# Side-chain requirements of a minibinder against Rv2179c

A surface that mixes prolines with charged residues sets a binder two chemical tasks. It must cover nonpolar rings that offer no side-chain hydrogen bonds, and it must accommodate acidic and basic groups lying close together. The site considered here, on the 3'-5' exoribonuclease Rv2179c of Mycobacterium tuberculosis, poses both tasks to a helical minibinder of 93 residues.

Target sequence: MRYFYDTEFIEDGHTIELISIGVVAEDGREYYAVSTEFDPERAGSWVRTHVLPKLPPPASQLWRSRQQIRLDLEEFLRIDGTDSIELWAWVGAYDHVALCQLWGPMTALPPTVPRFTRELRQLWEDRGCPRMPPRPRDVHDALVDARDQLRRFRLITSTDDAGRGAAR

Starting binder sequence: KKKKEKEIEEEKEVLKIMLRLILAVIKEDDPELRKNREKFKEEIKELAGDDADKLLDKVIDKIKDPEQKKYAEKQKKEYEKFKKKNKKENKKQ

Modelled complex:
């Protein structure tokens, strides 16, 4: 099963702290949560302006502890199931760190959860940089961005030069 | 009783998150908010249940920028809805 995800986070050059995560499965399932545990005072100007105001109200059930987000994702990714798990993100190096930290150190990651995220930008470049629709409104929302990644993946994998595909 | 104490503690935690979020969203170029910011941070840490609504009103009162004040007032409305919903769910027991 392919999963496409995005995160919003605080980073300061030393640590990465999850704000929110959106995950979309290729089968159409979706997950979204906001961490109750990030420190808004550590956010830089850009995050305070473009990310924090767009978060759902703190009273919403979408705000969850890191422990609850971890348990939700174990269920959502079906870590005890028979299907292999693929993680995909656009420019996803920091997103991968933010995701994996929900389990703690790398050695605590469930064996069925991949230790790497596949890079959607790399796939896009390998396929000749096909034209992509403009990003949806509501940028800086992790679920909106995760949906857009799945949409982009489908366009990239359906957009073929018949001669170029045969050359591989 | 355990449920009522859990409800009060849950409401306090939501309010603390909301107040910290409001303070982070509001730009520091407001001179009155800047002067009071550290005081509000300390008051949020020491937040008692019966003082909670007063602290939220104090923070909103210090916001001069209309859009930022509107954002904070929206957060207050959502918190008040949450408190009402929370009381209804307890009465079903």
């Amino acid at each position: 099963m392919r999963y496409f995800y995005d995160t919003e986070f605080i980073e300061d050059g030393h640590t990465i702290e999850l704000i929110s995560i959106g995950v979309v499965a290729e089968d159409g399932r979706e997950y979204y949560a906001v961490s109750t545990e990030f420190d808004p005072e550590r956010a830089g100007s850009w995050v305070r302006t473009h990310v924090l105001p767009k978060l759902p109200p703190p009273a919403s059930q979408l705000w969850r502890s890191r422990q609850q987000i971890r348990l939700d994702l174990e269920e959502f990714l079906r870590i005890d199931g028979t299907d292999s798990i693929e993680l995909w993100a656009w420019v996803g190096a920091y997103d991968h760190v933010a995701l994996c930290q929900l389990w703690g150190p790398m050695t605590a990651l469930p064996p069925t959860v991949p230790r790497f995220t596949r890079e959607l930008r790399q796939l896009w470049e390998d396929r000749g940089c096909p034209r992509m629709p403009p990003r949806p409104r509501d940028v800086h929302d992790a679920l909106v961005d995760a949906r857009d990644q799945l949409r982009r993946f489908r366009l990239i994998t359906s957009t073929d030069d018949a001669g170029r595909g045969a050359a591989r | 009783k355990k449920k009522k104490e859990k409800e009060i503690e849950e409401e306090k935690e939501v309010l603390k998150i909301m107040l910290r979020l409001i303070l982070a969203v509001i730009k520091e170029d407001d001179p009155e908010l800047r002067k009071n910011r550290e005081k509000f941070k300390e008051e949020i840490k020491e937040l008692a249940g019966d003082d909670a609504d007063k602290l939220l009103d104090k923070v909103i009162d210090k916001i001069k920028d209309p859009e930022q004040k509107k954002y904070a007032e929206k957060q207050k409305k959502e918190y008040e809805k949450f408190k009402k919903k929370n009381k209804k769910e307890n009465k079903k027991q």

All structures and binding outcomes described here are computational estimates, and none has been measured.

In the starting design, V14, I17, M18, L21 and V25 of binder helix 1 cover a largely nonpolar patch formed by target T36, L52, P53, P58, A59 and W63. Helix 4 lies along target P53, P57 and A59, while binder R20, R37 and K41 face target D39, R48 and E41, respectively. Each candidate is made by mutating the baseline, the best binder so far, and is compared with it.

## The periphery

Swap in E7L and E46T, and the design ends up a slightly stronger binder by prediction. Neither position 7, in helix 1, nor position 46, in helix 2, makes lasting contact with the target before or after, so the contacts do not explain the gain. Both mutations enter the baseline.

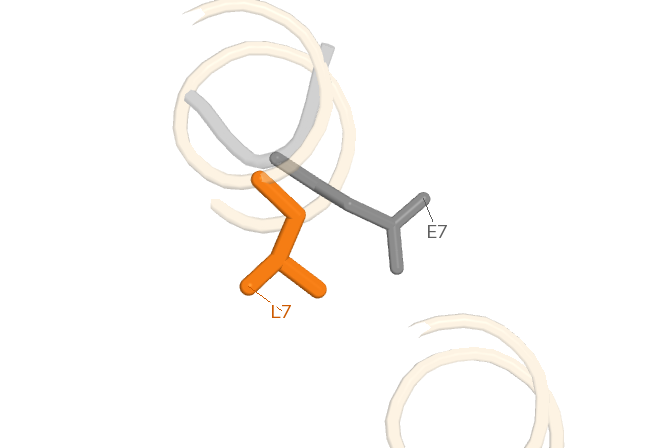
E7L, with the old side chain in gray and the new one in orange; target residues, blue in the close-ups, are too distant to be drawn here. Here and below, any dashes link polar atoms that lie close in one sampled model; the description keeps to bonds found in a majority of the models.

## The proline-rich surface

Here Q75N and F82W, both in helix 4, are examined. Predicted binding is slightly enhanced, and the pair is kept. The shorter amide at position 75 only grazes target P57 and P58, as glutamine does, and tryptophan takes over from phenylalanine against target A59. The larger ring may cover that alanine more fully, although the effects of the two mutations cannot be separated.

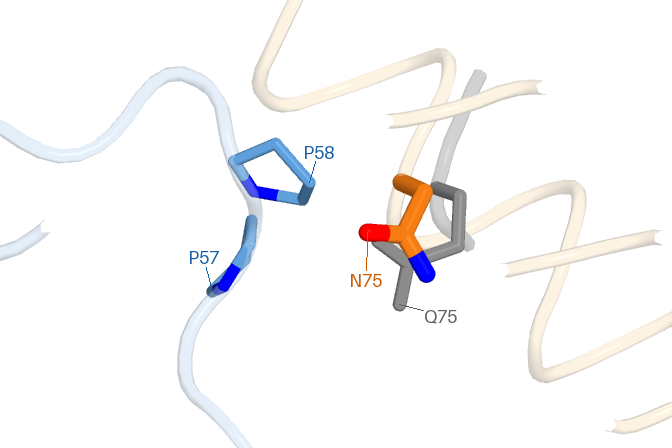
Q75N beside target P57 and P58.

Once L21V and V25E are made in helix 1, the binder is expected to grip the target far more loosely than the baseline does. In the baseline, L21 rests against target L52, P58 and W63, and V25 against target L52 and P53. The candidate cannot be placed reliably on the target, so its contacts are unknown. Valine plausibly falls short of the surface that leucine reaches, while glutamate brings a charge to a place where burial is costly. Either could be responsible, and both are discarded.

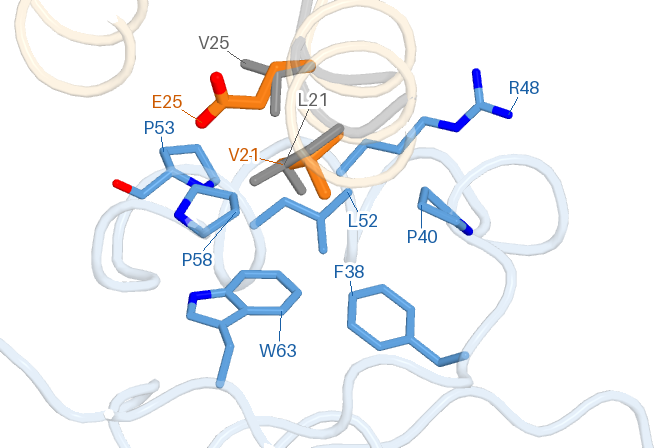
L21V and V25E with target residues including L52, P53, P58 and W63.

Swap in K27A and Y71W, and the modelled binder ends up slightly stronger. Position 27, in helix 1, has no stable target partner in either form. In helix 4, W71 preserves the tyrosine's contact with target P53 and adds a hydrogen bond to that proline's backbone, while binder N75 settles against target P57. An indole can both cover a ring and donate to a carbonyl, which makes Y71W the likelier contributor, though it is not tested alone. Both mutations are carried forward.

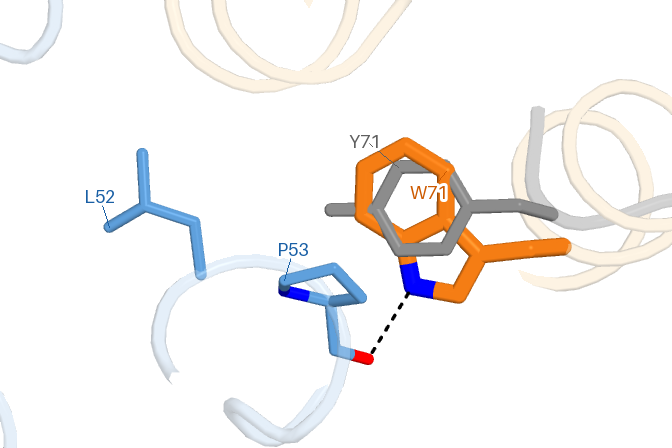
Y71W beside target L52 and P53.

## The charged patch and the helix 4 flank

Here R37Q, in helix 2, is examined alone. Computed binding is enhanced by it, and it joins the baseline. The original arginine sits near target R48, placing positive charges side by side. Glutamine instead forms a hydrogen bond with that residue and lies against target E41. Nearby, binder R20 gains a salt bridge to target E41, and binder E28 now touches and hydrogen-bonds to target S45. Replacing a repulsion with a neutral polar partner appears to let this whole region fit more closely.

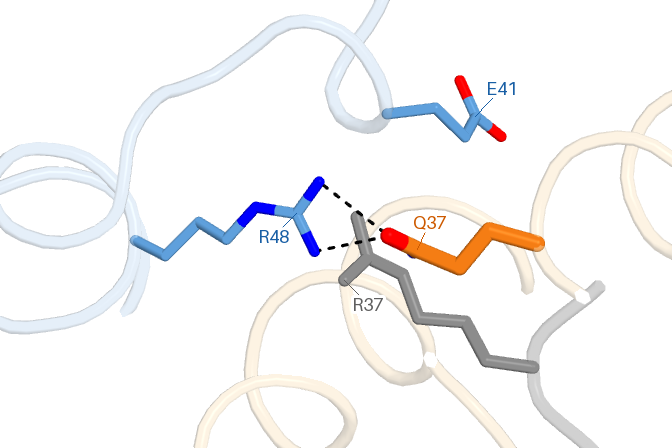
R37Q with target E41 and R48, the old binder superimposed on the new pose.

Once K2S, E13K and K74F are made, the binder is predicted to hold the target more tightly than the baseline does. Position 2, in a loop, and position 13, in helix 1, form no persistent contacts before or after. In helix 4, a lysine that does not engage the target gives way to a phenylalanine lying against target P57. Aromatic faces pair well with proline rings, so this is a reasonable, if unproven, source of the gain. All three mutations are retained.

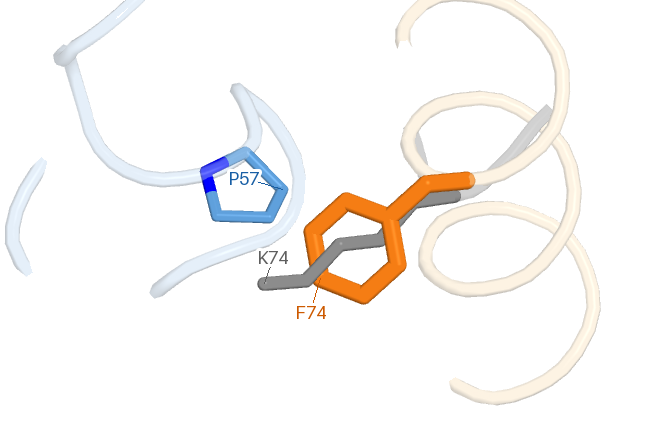
K74F beside target P57.

Swap in Q37R, K41N and N75M, and the result is a much weaker binder in the model. The restored R37 forms a salt bridge with target E41, but again approaches the like charge of target R48 and gives up the hydrogen bond to it. Also in helix 2, N41 exchanges the lysine's salt bridge, which in this baseline is to target D39, for a hydrogen bond to target E41. M75 touches target P57 as asparagine does, and binder R20 loses its hold on target P40 and E41. Disruption of the charged patch probably accounts for the decline, and the baseline stands.

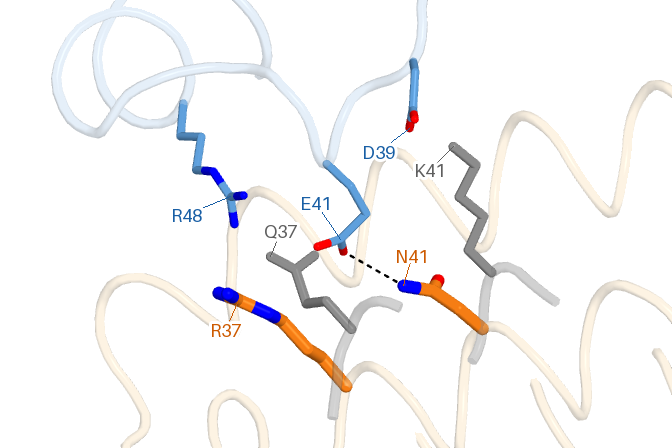
Q37R and K41N among target D39, E41 and R48.

Here A27Q and N75Y are examined together. Predicted binding is diminished, and neither is adopted. Position 27 only brushes target R48 in either form. Y75 spreads across target P56, P57 and P58 and hydrogen-bonds to the backbone of target L55. Elsewhere, however, binder L21 parts from target P58, and binder R20 and Q37 lose their respective salt bridge and packing with target E41. The bulky ring may buy its local contacts by shifting the rest of the binder.

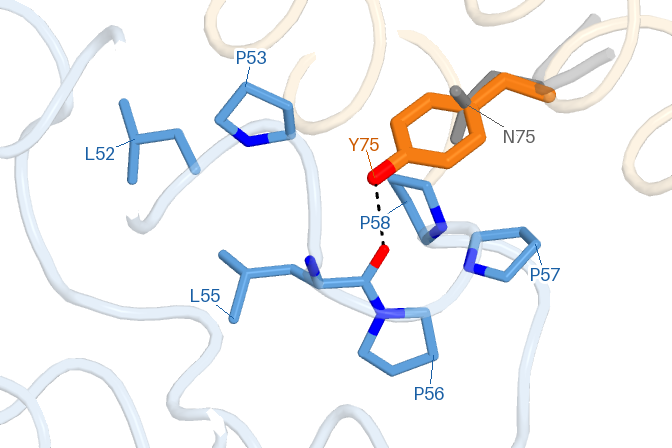
N75Y with target residues including L55, P56, P57 and P58.

Once K41N is made alone, the binder is expected to grip more loosely than the baseline, so lysine stays. Asparagine still lies against target E41 and hydrogen-bonds to it, but the salt bridge to target D39 disappears. A long, positive side chain seems to suit this acidic pair better than a short amide. The loss is smaller than when Q37R and N75M accompany K41N, suggesting that at least one of those adds its own penalty.

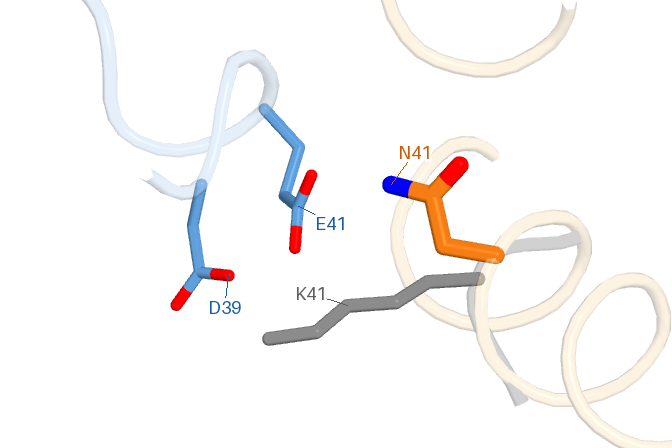
K41N beside target D39 and E41.

Swap in E28S, in helix 1, and the computed binding ends up weaker. Glutamate hydrogen-bonds to target S45 and rests against both that serine and target R48, whereas S28 keeps no dependable contact, presumably for lack of reach. Binder R20 also loses its salt bridges to target D39 and E41 and its contact with target P40. E28 may therefore help to position a longer stretch of the helix, and it is left in place.

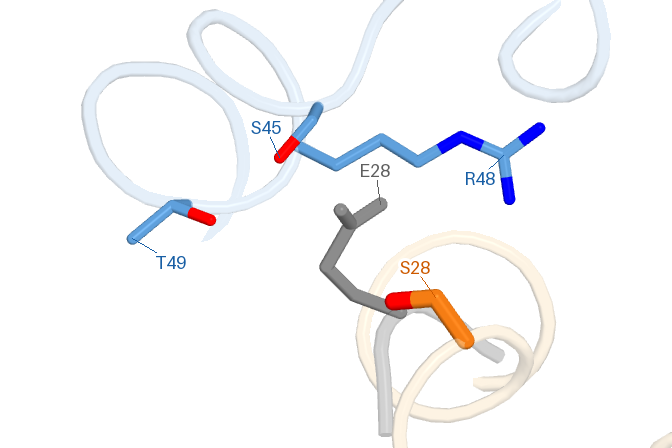
E28S with target S45, R48 and T49.

Here A24Y and K41H are examined. Modelled binding is greatly diminished, and the pair is rejected. In helix 1, A24 sits against target P40 while its backbone hydrogen-bonds to target R48. Tyrosine touches target P40 and E41 and hydrogen-bonds to the latter, but the backbone bond is gone. H41 also hydrogen-bonds to target E41, without the lysine's bridge to target D39. Binder E28 leaves target S45, and binder R20 loses its bridge to target E41. A large ring at position 24 may prevent close approach, although the loss of lysine probably shares the blame.

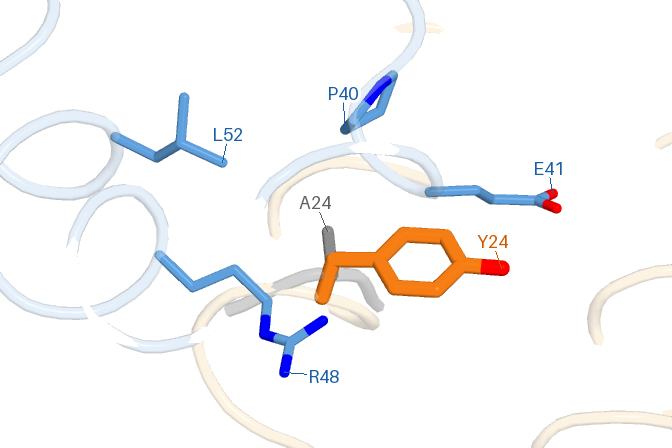
A24Y with target P40, E41, R48 and L52.

## Around the target's proline loop

Once G49E and N75Q are made, the binder is predicted to grip about as tightly as the baseline, which remains unchanged. Position 49, in helix 3, has no regular contact with the target in either form, and both amides at position 75 lie against target P57. Binder R34 gains a hydrogen bond to the backbone of target A43, with no evident net benefit. Amide length at position 75 seems to matter little.

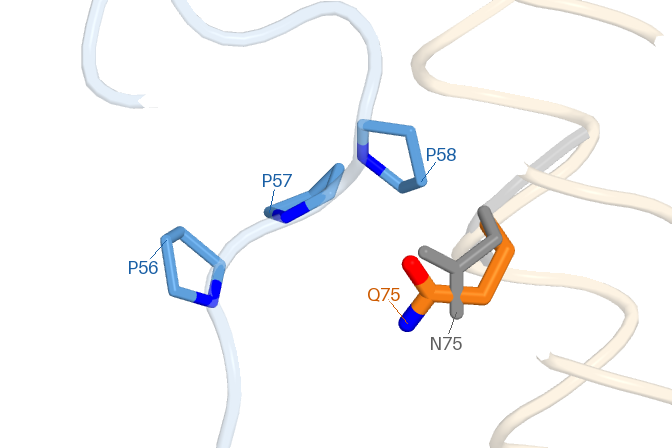
N75Q beside target P56, P57 and P58.

Swap in F74K and W82F, restoring the starting residues, and the design ends up a weaker binder by prediction. F82 still meets target A59, but K74 relinquishes target P57. Across the interface, binder Q37 disengages from target E41 and R48, and binder K41 loses its bridge to target D39. The baseline keeps F74 and W82, which together appear to steady the binder's placement, though their separate shares are unresolved.

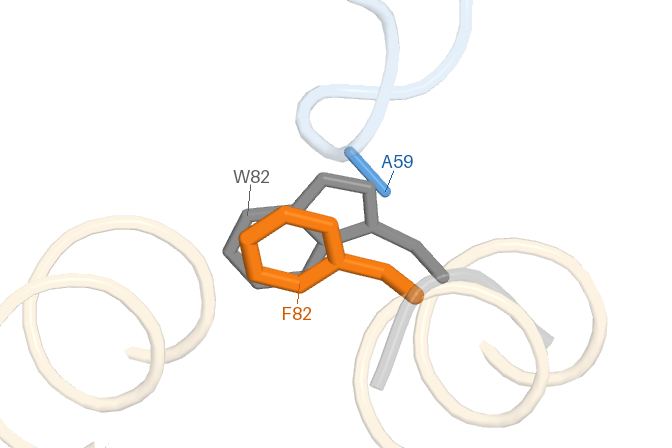
W82F beside target A59.

Here E5K and I17R, both in helix 1, are examined. Computed binding is slightly diminished, and neither is kept. Position 5 has no consistent target partner before or after. R17 meets target T36, P58 and W63 just as isoleucine does, perhaps through its aliphatic stem, but binder V14 slips off target P58 and binder Q37 loses its hydrogen bond to target R48. Arginine may thus be an imperfect substitute for a compact hydrophobic residue here.

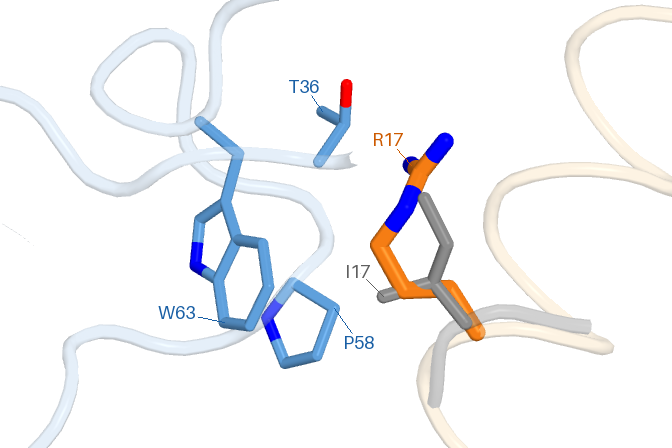
I17R with target T36, P58 and W63.

## The assembled interface

The best design overall is the candidate that introduces K2S, E13K and K74F, and it also inherits E7L, K27A, R37Q, E46T, Y71W, Q75N and F82W. Its interface is modelled with confidence, and its predicted binding is far stronger than that of the starting design.

Final binder sequence: KSKKEKLIEEEKKVLKIMLRLILAVIAEDDPELRKNQEKFKEEIKTLAGDDADKLLDKVIDKIKDPEQKKWAEFNKKEYEKWKKKNKKENKKQ

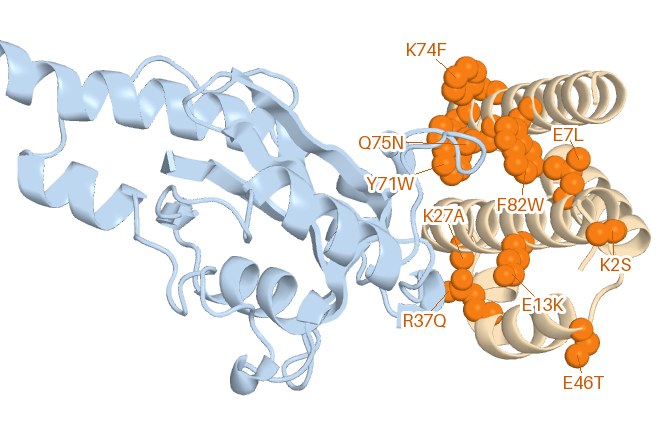
The final complex, with the target in pale blue, the binder in pale orange and side chains that differ from the start as orange spheres.

Against this target, the predictions favor a nonpolar face on helix 1, with V14, I17, M18, L21 and V25 covering the patch around target L52, P58 and W63. On helix 4 they favor aromatic side chains: W71 on target P53, where it also bonds to the backbone, F74 on target P57, and W82 on target A59. Binder E78 and a modest amide at position 75 complete the cover of target P57.

At the charged patch, the predictions favor long, positive R20 and K41 opposite target D39 and E41, a small A24 against target P40, an E28 that reaches target S45, and a neutral Q37 that hydrogen-bonds to target R48. Binder R34 remains near target R48, so a neighboring like charge can be tolerated, but single mutations argue against arginine at binder position 37, serine at 28 and asparagine at 41. Combined mutations argue, less specifically, against shortening L21, charging the nonpolar face, or placing tyrosine at binder positions 24 or 75, where new local contacts come with losses elsewhere in the interface.